# Interface mutations in an antibody Fv directed at Cas2

The starting design is an antibody Fv that sits against a largely helical surface of the CRISPR-associated endoribonuclease Cas2 from Eubacteriales. All structures and effects described here come from computational prediction, not measurement.

Target sequence: MENSNELKYRVLIIYDITEDKPRIKLSKLLSSYGVRVQKSAFEASLNKKQYEKLIFELDRYVGREDSIRMYKLYEDSEVITYGKADEAIFDDVIIV

Starting design: VH: QVQLVQSGAEVKKPGASVKVSCKASGYTFTDYDMHWVRQAPGQGLEWMGYIKPDSGDTKYAQNFQDRVTMTRDTSISTAYMELSRLRSDDTAVYYCARSLNFGEKYILIYWGQGTTVTVSS VL: DIVMSQSPSSLSASVGDRVTITCKSSQSLLDPLINIMLLAWYQQKPGKSPKLLIYWASNLYSGVPDRFSGSGSGTDFTLTISSLQPEDFATYYCQQSYNGITFGQGTKLEIK

The predicted pose of the binder on its target:
């Protein structure tokens, strides 16, 4: 039986970054942690170290005119999807 | 490369004021709060307050509330700390330090080289 | 204000020793919204500015040797140097950022 007691943070990260260079760099950073779900939105499953490191790293990409939001989701949160892209974002096991 | 360069040493008499400058480079000055920390000879670090360079808003530690003024000039990316009504126990090294921009969860990552202020009669 | 108490005030140790410095806050440093301990550790060598070692209790800042580690939660925190090196002679400060900023009094580490 695998040890599954590692704390995981399911997060949705959305952003509005005005300048192109930091926005592209932020997108690359977020891709190393999770998956893009919208043009300016990523979802990720993070252990505690990744969670704290990502929050620390995000700081450099936001100027005073920019915003980044990180939402912690419950492990059992459901996603309702409309439109063409129909992917299982946090859920390798169940597609609805 | 982030750099904070402070003005040179000052010698002052009691009752005078001192204004220390901190010129920032290597980042967008208005994006990050600037803190001031002092250290008396042989003593620990004492936080004095911060300024938000975009708005000019400040927060001062209570011990300095009546005597400190923090300002900035965004056109030259420079922060200032002025301490008035100097006493001999204000003799210290004064540092500027740049924090993270994440809320008020300040970690002081980049520090200036320090400015020695000596207050003697 | 949140009071930060460091222990010991000073210590002497030999190269290769394991060194432990403690820091106690007068209240919990946990930010319940983001679930992060708002505690940092700094190193200051004589005549130099402080340098960040550890952020948020246990995260090693970039470029800091991995012999440094931080641990603890709530009100009790520890900085550990696993194998002391000659360049580790310095004063170490903890810092809370839960409400304003308060530093501990410092711990002076002398190498025998």
């Amino acid at each position: 039986m695998e040890n599954s007691n590692e704390l995981k943070y399911r997060v949705l990260i959305i952003y509005d970054i005005t300048e192109d260079k930091p926005r592209i760099k932020l997108s690359k950073l977020l891709s190393s942690y999770g998956v893009r779900v919208q043009k300016s939105a990523f979802e990720a499953s993070l252990n505690k170290k990744q969670y704290e490191k990502l929050i620390f790293e995000l700081d450099r990409y936001v100027g005073r005119e920019d915003s980044i939001r990180m939402y912690k989701l419950y492990e059992d949160s459901e996603v309702i999807t409309y439109g063409k892209a129909d992917e299982a974002i946090f859920d390798d096991v169940i597609i609805v | 490369q982030v750099q904070l360069v402070q003005s040179g040493a000052e010698v002052k008499k009691p009752g005078a004021s001192v204004k220390v400058s901190c010129k920032a480079s290597g980042y967008t000055f208005t994006d990050y709060d600037m803190h001031w920390v002092r250290q008396a000879p042989g003593q620990g670090l004492e936080w004095m307050g911060y300024i938000k360079p975009d708005s000019g808003d400040t927060k001062y530690a209570q011990n300095f509330q009546d005597r400190v003024t923090m300002t900035r000039d965004t056109s030259i990316s420079t922060a200032y700390m002025e301490l008035s009504r100097l006493r001999s126990d204000d003799t210290a090294v004064y540092y500027c330090a740049r924090s993270l921009n994440f809320g008020e969860k300040y970690i002081l990552i980049y520090w200036g080289q320090g400015t020695t202020v000596t207050v003697s009669s | 204000d949140i009071v930060m108490s460091q222990s010991p005030s000073s210590l002497s140790a030999s190269v290769g020793d394991r060194v432990t410095i403690t820091c106690k806050s007068s209240q919990s440093l946990l930010d319940p919204l983001i679930n992060i301990m708002l505690l940092a550790w700094y190193q200051q060598k004589p005549g130099k500015s402080p340098k960040l070692l550890i952020y948020w209790a246990s995260n090693l800042y970039s470029g800091v040797p991995d012999r440094f580690s931080g641990s603890g939660s709530g009100t009790d925190f520890t900085l550990t140097i696993s194998s002391l090196q000659p360049e580790d002679f310095a004063t170490y400060y903890c810092q809370q950022s839960y409400n304003g900023i308060t530093f501990g009094q410092g711990t002076k580490l002398e190498i025998k």

Residues are numbered sequentially along each chain. Heavy-chain CDR-H3 lies against target I55, F56 and D59, and CDR-H1 reaches from D59 to the loop carrying G63 and R64. Light-chain CDR-L1 meets target Y9, Y51, E52 and K72, while CDR-L2 and the adjoining framework cover E52, I55 and F56. Each mutant is compared with the parent sequence, meaning the best design up to that point.

## 1. Heavy-chain Y32F

The predicted affinity of heavy-chain Y32F falls far below that of the parent sequence. The tyrosine, in CDR-H1, hydrogen-bonds to the backbone of target D59. Phenylalanine keeps the ring but lacks the hydroxyl, suggesting that the polar group matters, although the mutant cannot be placed reliably.

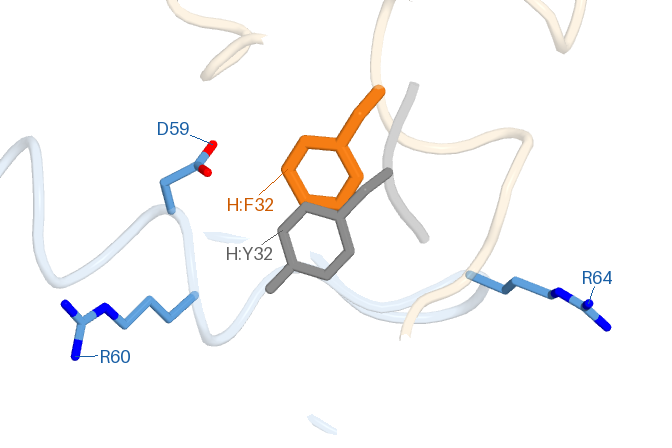
Heavy-chain Y32F beside target D59, R60 and R64, with the old side chain gray, the new one orange and target residues blue. Dashes in these pictures mark polar contacts in a single prediction; the text counts only contacts that most of the models share.

## 2. Heavy-chain F102L

With heavy-chain F102L, the modelled complex is greatly destabilized. This CDR-H3 phenylalanine rests on target I55, and its backbone hydrogen-bonds to D59. The mutant's binding mode is uncertain, but leucine may be too small to replace the ring's broad nonpolar face.

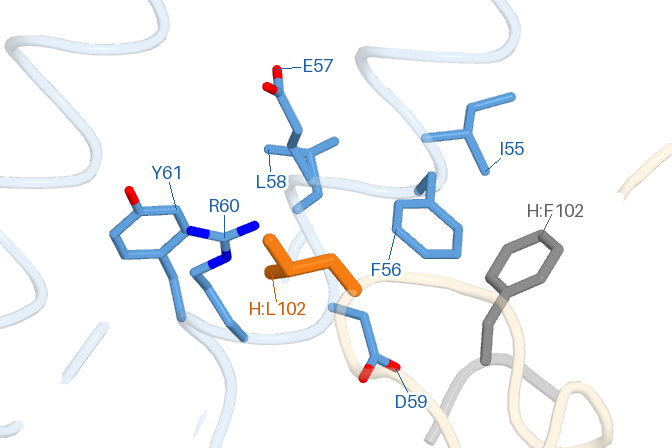
Heavy-chain F102L, superposed on the parent pose, with target I55 through Y61.

## 3. Light-chain N35D

Against the parent sequence, light-chain N35D ranks higher for predicted binding and is carried forward. The CDR-L1 aspartate keeps the hydrogen bond to target Y9, now also packs against that residue, and adds a backbone hydrogen bond to K48. A carboxylate may accept the tyrosine's hydrogen bond more strongly than an amide does.

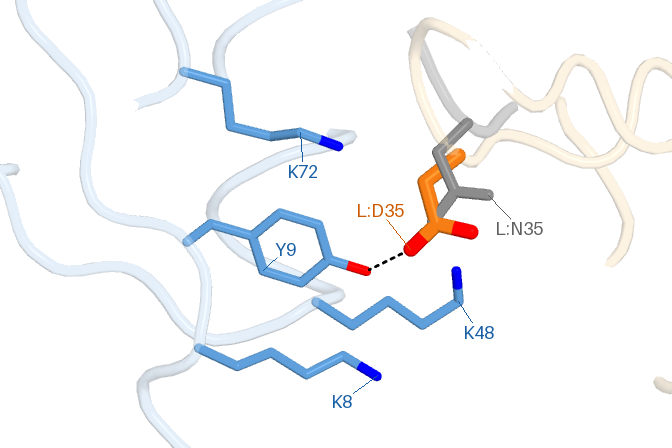
Light-chain N35D with target K8, Y9, K48 and K72.

## 4. Heavy-chain Y32R

Heavy-chain Y32R tightens the predicted hold on the target and joins the parent sequence. In the preceding design, the tyrosine only grazes target D59 and R60. Arginine hydrogen-bonds to the backbones of D59 and V62 and forms a salt bridge with D59. Together with the phenylalanine result, this suggests that the site rewards a hydrogen-bond donor, especially a positively charged one.

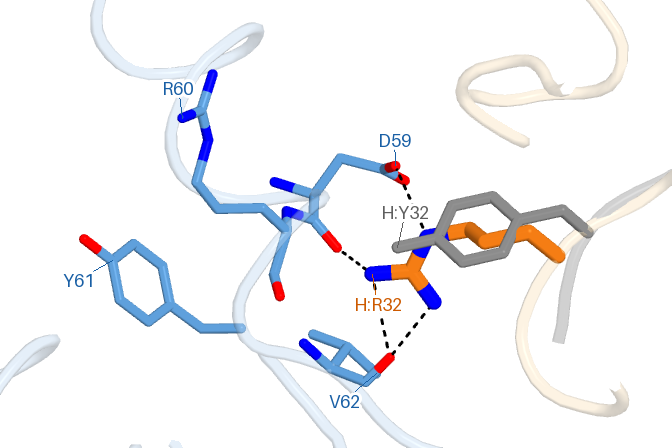
Heavy-chain Y32R with target D59, R60, Y61 and V62.

## 5. Heavy-chain I109M + light-chain I34L + D35F + Y55M

Introduced together, heavy-chain I109M + light-chain I34L + D35F + Y55M produce a large loss in predicted binding. In the parent sequence, heavy-chain I109 and light-chain Y55 press against target F56, while the light-chain I34 backbone and D35 hydrogen-bond to target Y51 and Y9, respectively. Phenylalanine cannot supply the aspartate's bond, but the mutant has no dependable placement and no single mutation can be blamed.

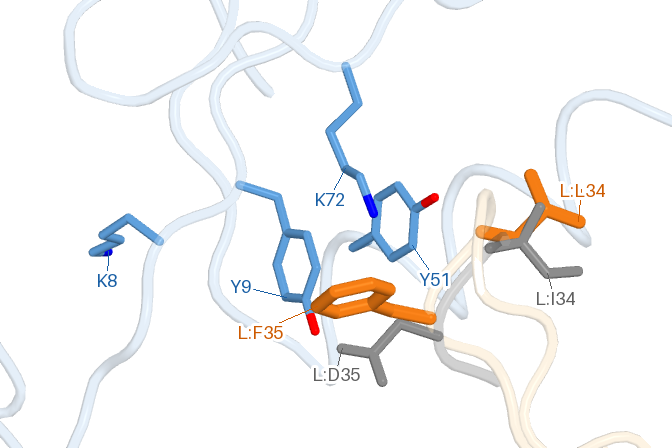
Light-chain I34L + D35F with target K8, Y9, Y51 and K72.

## 6. Light-chain W56N

Light-chain W56N is expected to lower affinity sharply. The CDR-L2 tryptophan spans target E52, I55 and F56, whereas asparagine merely brushes E52. Light-chain I36 gains contact with target I55, but this does not compensate. A small polar side chain seems poorly matched to this partly nonpolar helix face.

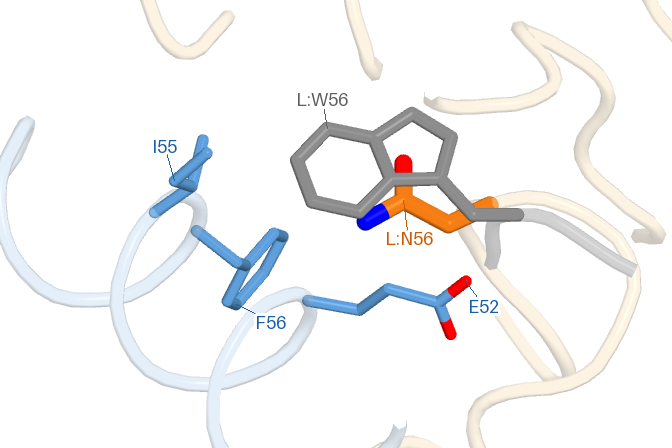
Light-chain W56N with target E52, I55 and F56.

## 7. Heavy-chain M34I + S55N + light-chain D31S + M37Q

The computed affinity of heavy-chain M34I + S55N + light-chain D31S + M37Q roughly equals that of the parent sequence, which is retained. These positions in CDR-H1, CDR-H2 and CDR-L1 make no persistent target contact before or after mutation, which probably explains their tolerance.

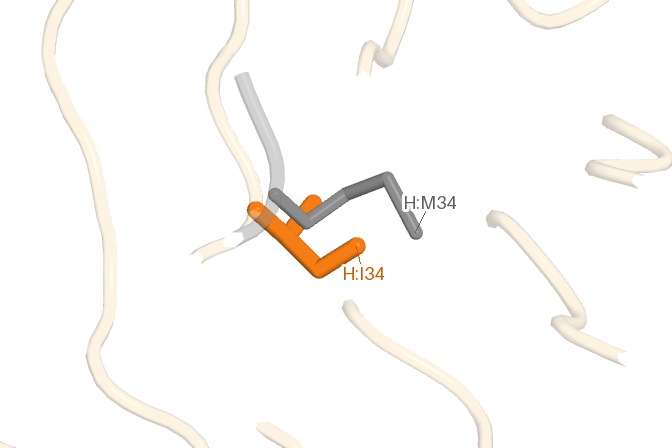
Heavy-chain M34I, with no target residue near enough to be drawn.

## 8. Light-chain Y55D

Modelling light-chain Y55D gives a much less stable complex. Although a framework residue, the tyrosine lies against target F56. No trustworthy pose emerges for the mutant, but aspartate presumably sacrifices ring packing and puts a charge beside a nonpolar group.

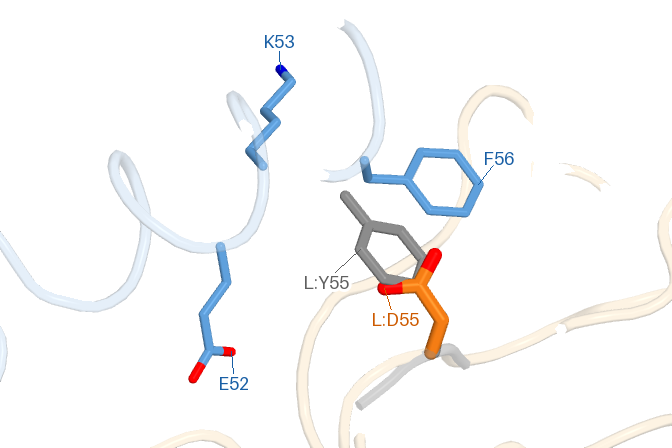
Light-chain Y55D, superposed on the parent pose, with target E52, K53 and F56.

## 9. Heavy-chain N101D

Heavy-chain N101D ranks about level with the parent sequence for predicted binding and is not kept. The CDR-H3 asparagine now only skims target D59, and aspartate makes similarly faint contact with D59 and R64. Heavy-chain R32 gains packing against target D59 without evident benefit. The new charge is perhaps too peripheral to matter.

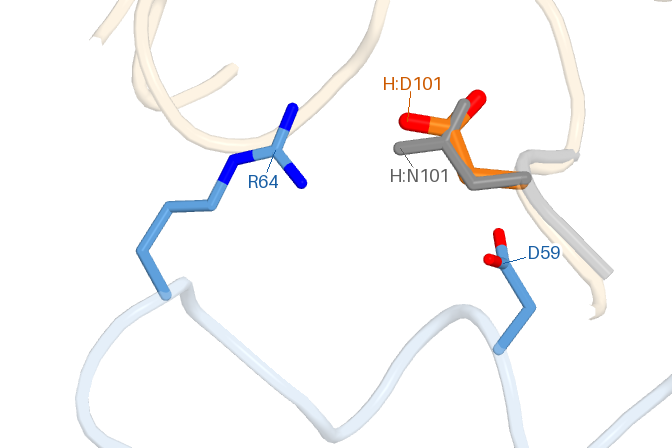
Heavy-chain N101D with target D59 and R64.

## 10. Heavy-chain M34I + L100T + I109L + light-chain W56I

Heavy-chain M34I + L100T + I109L + light-chain W56I give a tighter predicted hold, and all pass into the parent sequence. Heavy-chain I34 makes no lasting contact. Heavy-chain T100 keeps target D59 but loses F56, which heavy-chain L109 still touches. Light-chain I56 retains only target E52 among the tryptophan's partners, and light-chain I36 loses E52.

These sparser contacts do not explain the gain, and no mutation can be credited alone. Comparison with light-chain W56N hints that nonpolar character matters more at that position than a ring, although the backgrounds differ.

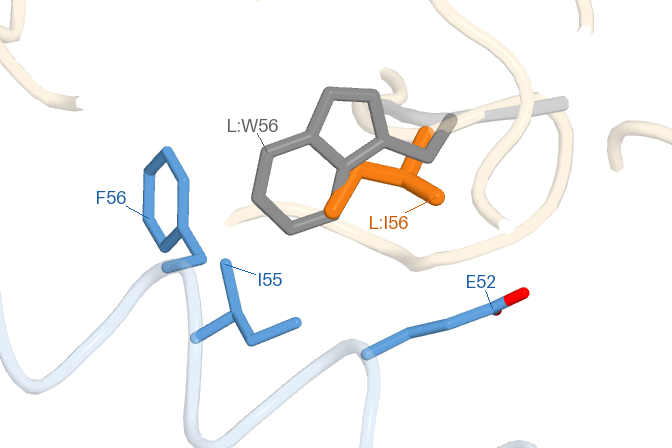
Light-chain W56I with target E52, I55 and F56.

## 11. Light-chain M37Q

Introduced alone, light-chain M37Q produces essentially no change in predicted binding and is not adopted. Neither side chain steadily engages the target from this CDR-L1 position. Neighbouring light-chain I36 loses its packing against target Y51 at no apparent cost.

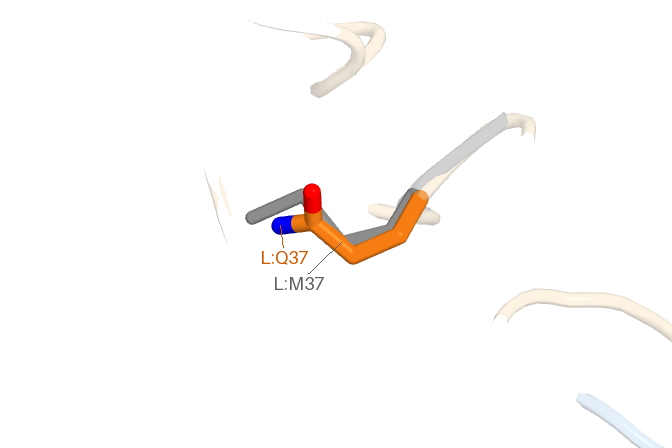
Light-chain M37Q, with no target residue within drawing distance.

## 12. Light-chain Y55I

Light-chain Y55I is expected to reduce affinity, so the tyrosine stays. Isoleucine still contacts target F56, but light-chain S58 loses a backbone hydrogen bond to target K49. Alongside the larger loss with aspartate, this suggests that a nonpolar side chain only partly replaces the aromatic ring, which may also help position CDR-L2.

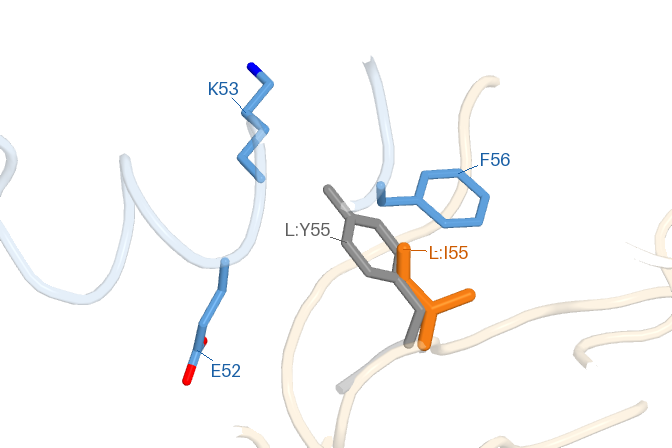
Light-chain Y55I with target E52, K53 and F56.

## 13. Heavy-chain T100R

The predicted affinity of heavy-chain T100R about matches that of the parent sequence, and threonine remains. Where threonine simply rests on target D59, arginine adds a salt bridge to it, packs against F56 and hydrogen-bonds to the F56 backbone. It also approaches the like-charged target R60, and heavy-chain L109 loses its contact with F56. These gains and costs plausibly cancel.

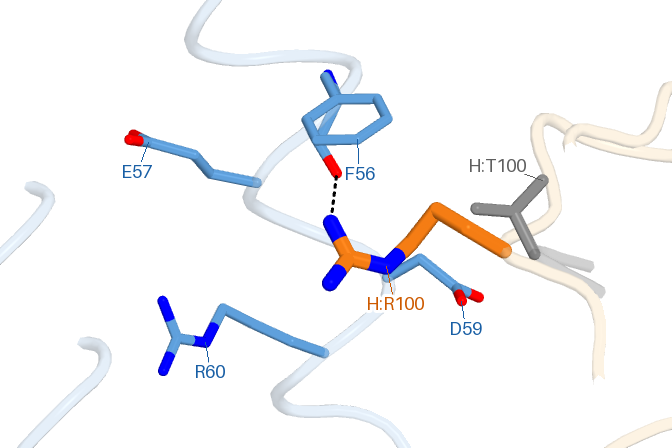
Heavy-chain T100R with target F56, E57, D59 and R60.

## 14. Heavy-chain D54Y

Heavy-chain D54Y leaves the modelled complex about as stable as before and is not carried forward. The CDR-H2 aspartate packs against target R64 and forms a salt bridge with it, while tyrosine keeps only the packing. Either the ion pair contributes little, or a ring against the arginine compensates.

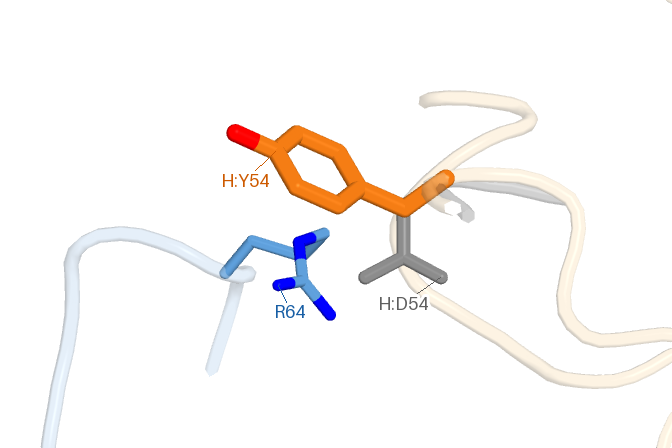
Heavy-chain D54Y with target R64.

## 15. Light-chain Y61F

Light-chain Y61F ranks about equal to the parent sequence in computed binding and is not adopted. Both rings lie against target F56 from CDR-L2, so the hydroxyl appears dispensable.

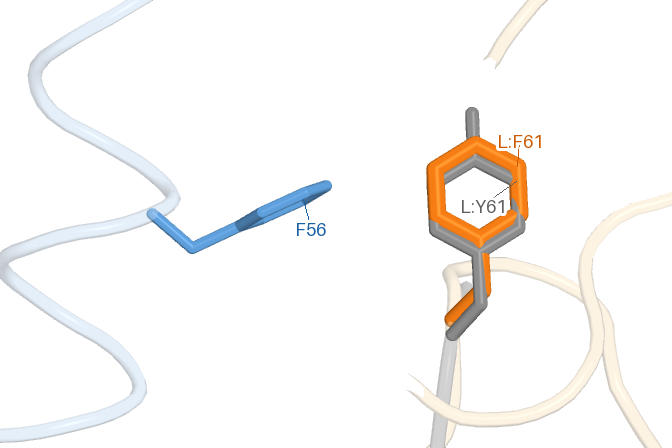
Light-chain Y61F with target F56.

## The resulting design and the target's preferences

The best design overall is mutant 10, which carries heavy-chain Y32R + M34I + L100T + I109L and light-chain N35D + W56I. Its predicted binding is far better than that of the starting design, and its interface is modelled with confidence.

Final design: VH: QVQLVQSGAEVKKPGASVKVSCKASGYTFTDRDIHWVRQAPGQGLEWMGYIKPDSGDTKYAQNFQDRVTMTRDTSISTAYMELSRLRSDDTAVYYCARSTNFGEKYILLYWGQGTTVTVSS VL: DIVMSQSPSSLSASVGDRVTITCKSSQSLLDPLIDIMLLAWYQQKPGKSPKLLIYIASNLYSGVPDRFSGSGSGTDFTLTISSLQPEDFATYYCQQSYNGITFGQGTKLEIK

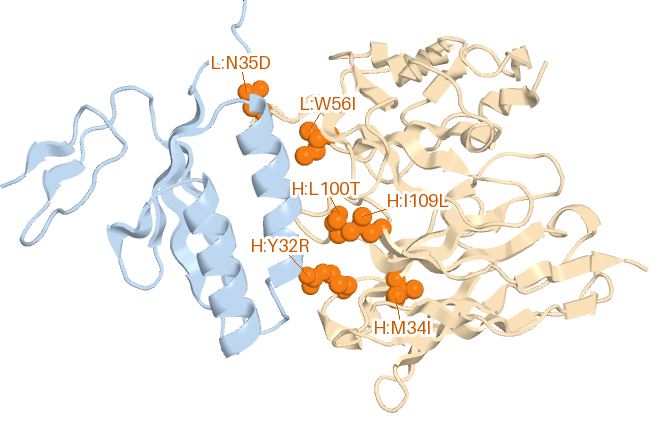
The whole final complex, with the target pale blue, the binder pale orange and side chains that differ from the start as orange spheres.

The predictions favor a nonpolar cover over target I55 and F56, formed by aromatic heavy-chain F102 and light-chain Y55, aliphatic heavy-chain I107 and L109, and either tyrosine or phenylalanine at light-chain 61. On either side they favor specific polar partners: arginine at heavy-chain 32 for target D59 and the nearby backbone, and aspartate at light-chain 35 for target Y9. Light-chain 56 appears best kept nonpolar.

They disfavor losing the hydrogen-bond donor at heavy-chain 32, replacing the rings at heavy-chain 102 or light-chain 55 with nonaromatic side chains, and placing small polar residues at light-chain 55 or 56. Changes of charge at heavy-chain 54, 100 and 101 are tolerated but bring no predicted gain.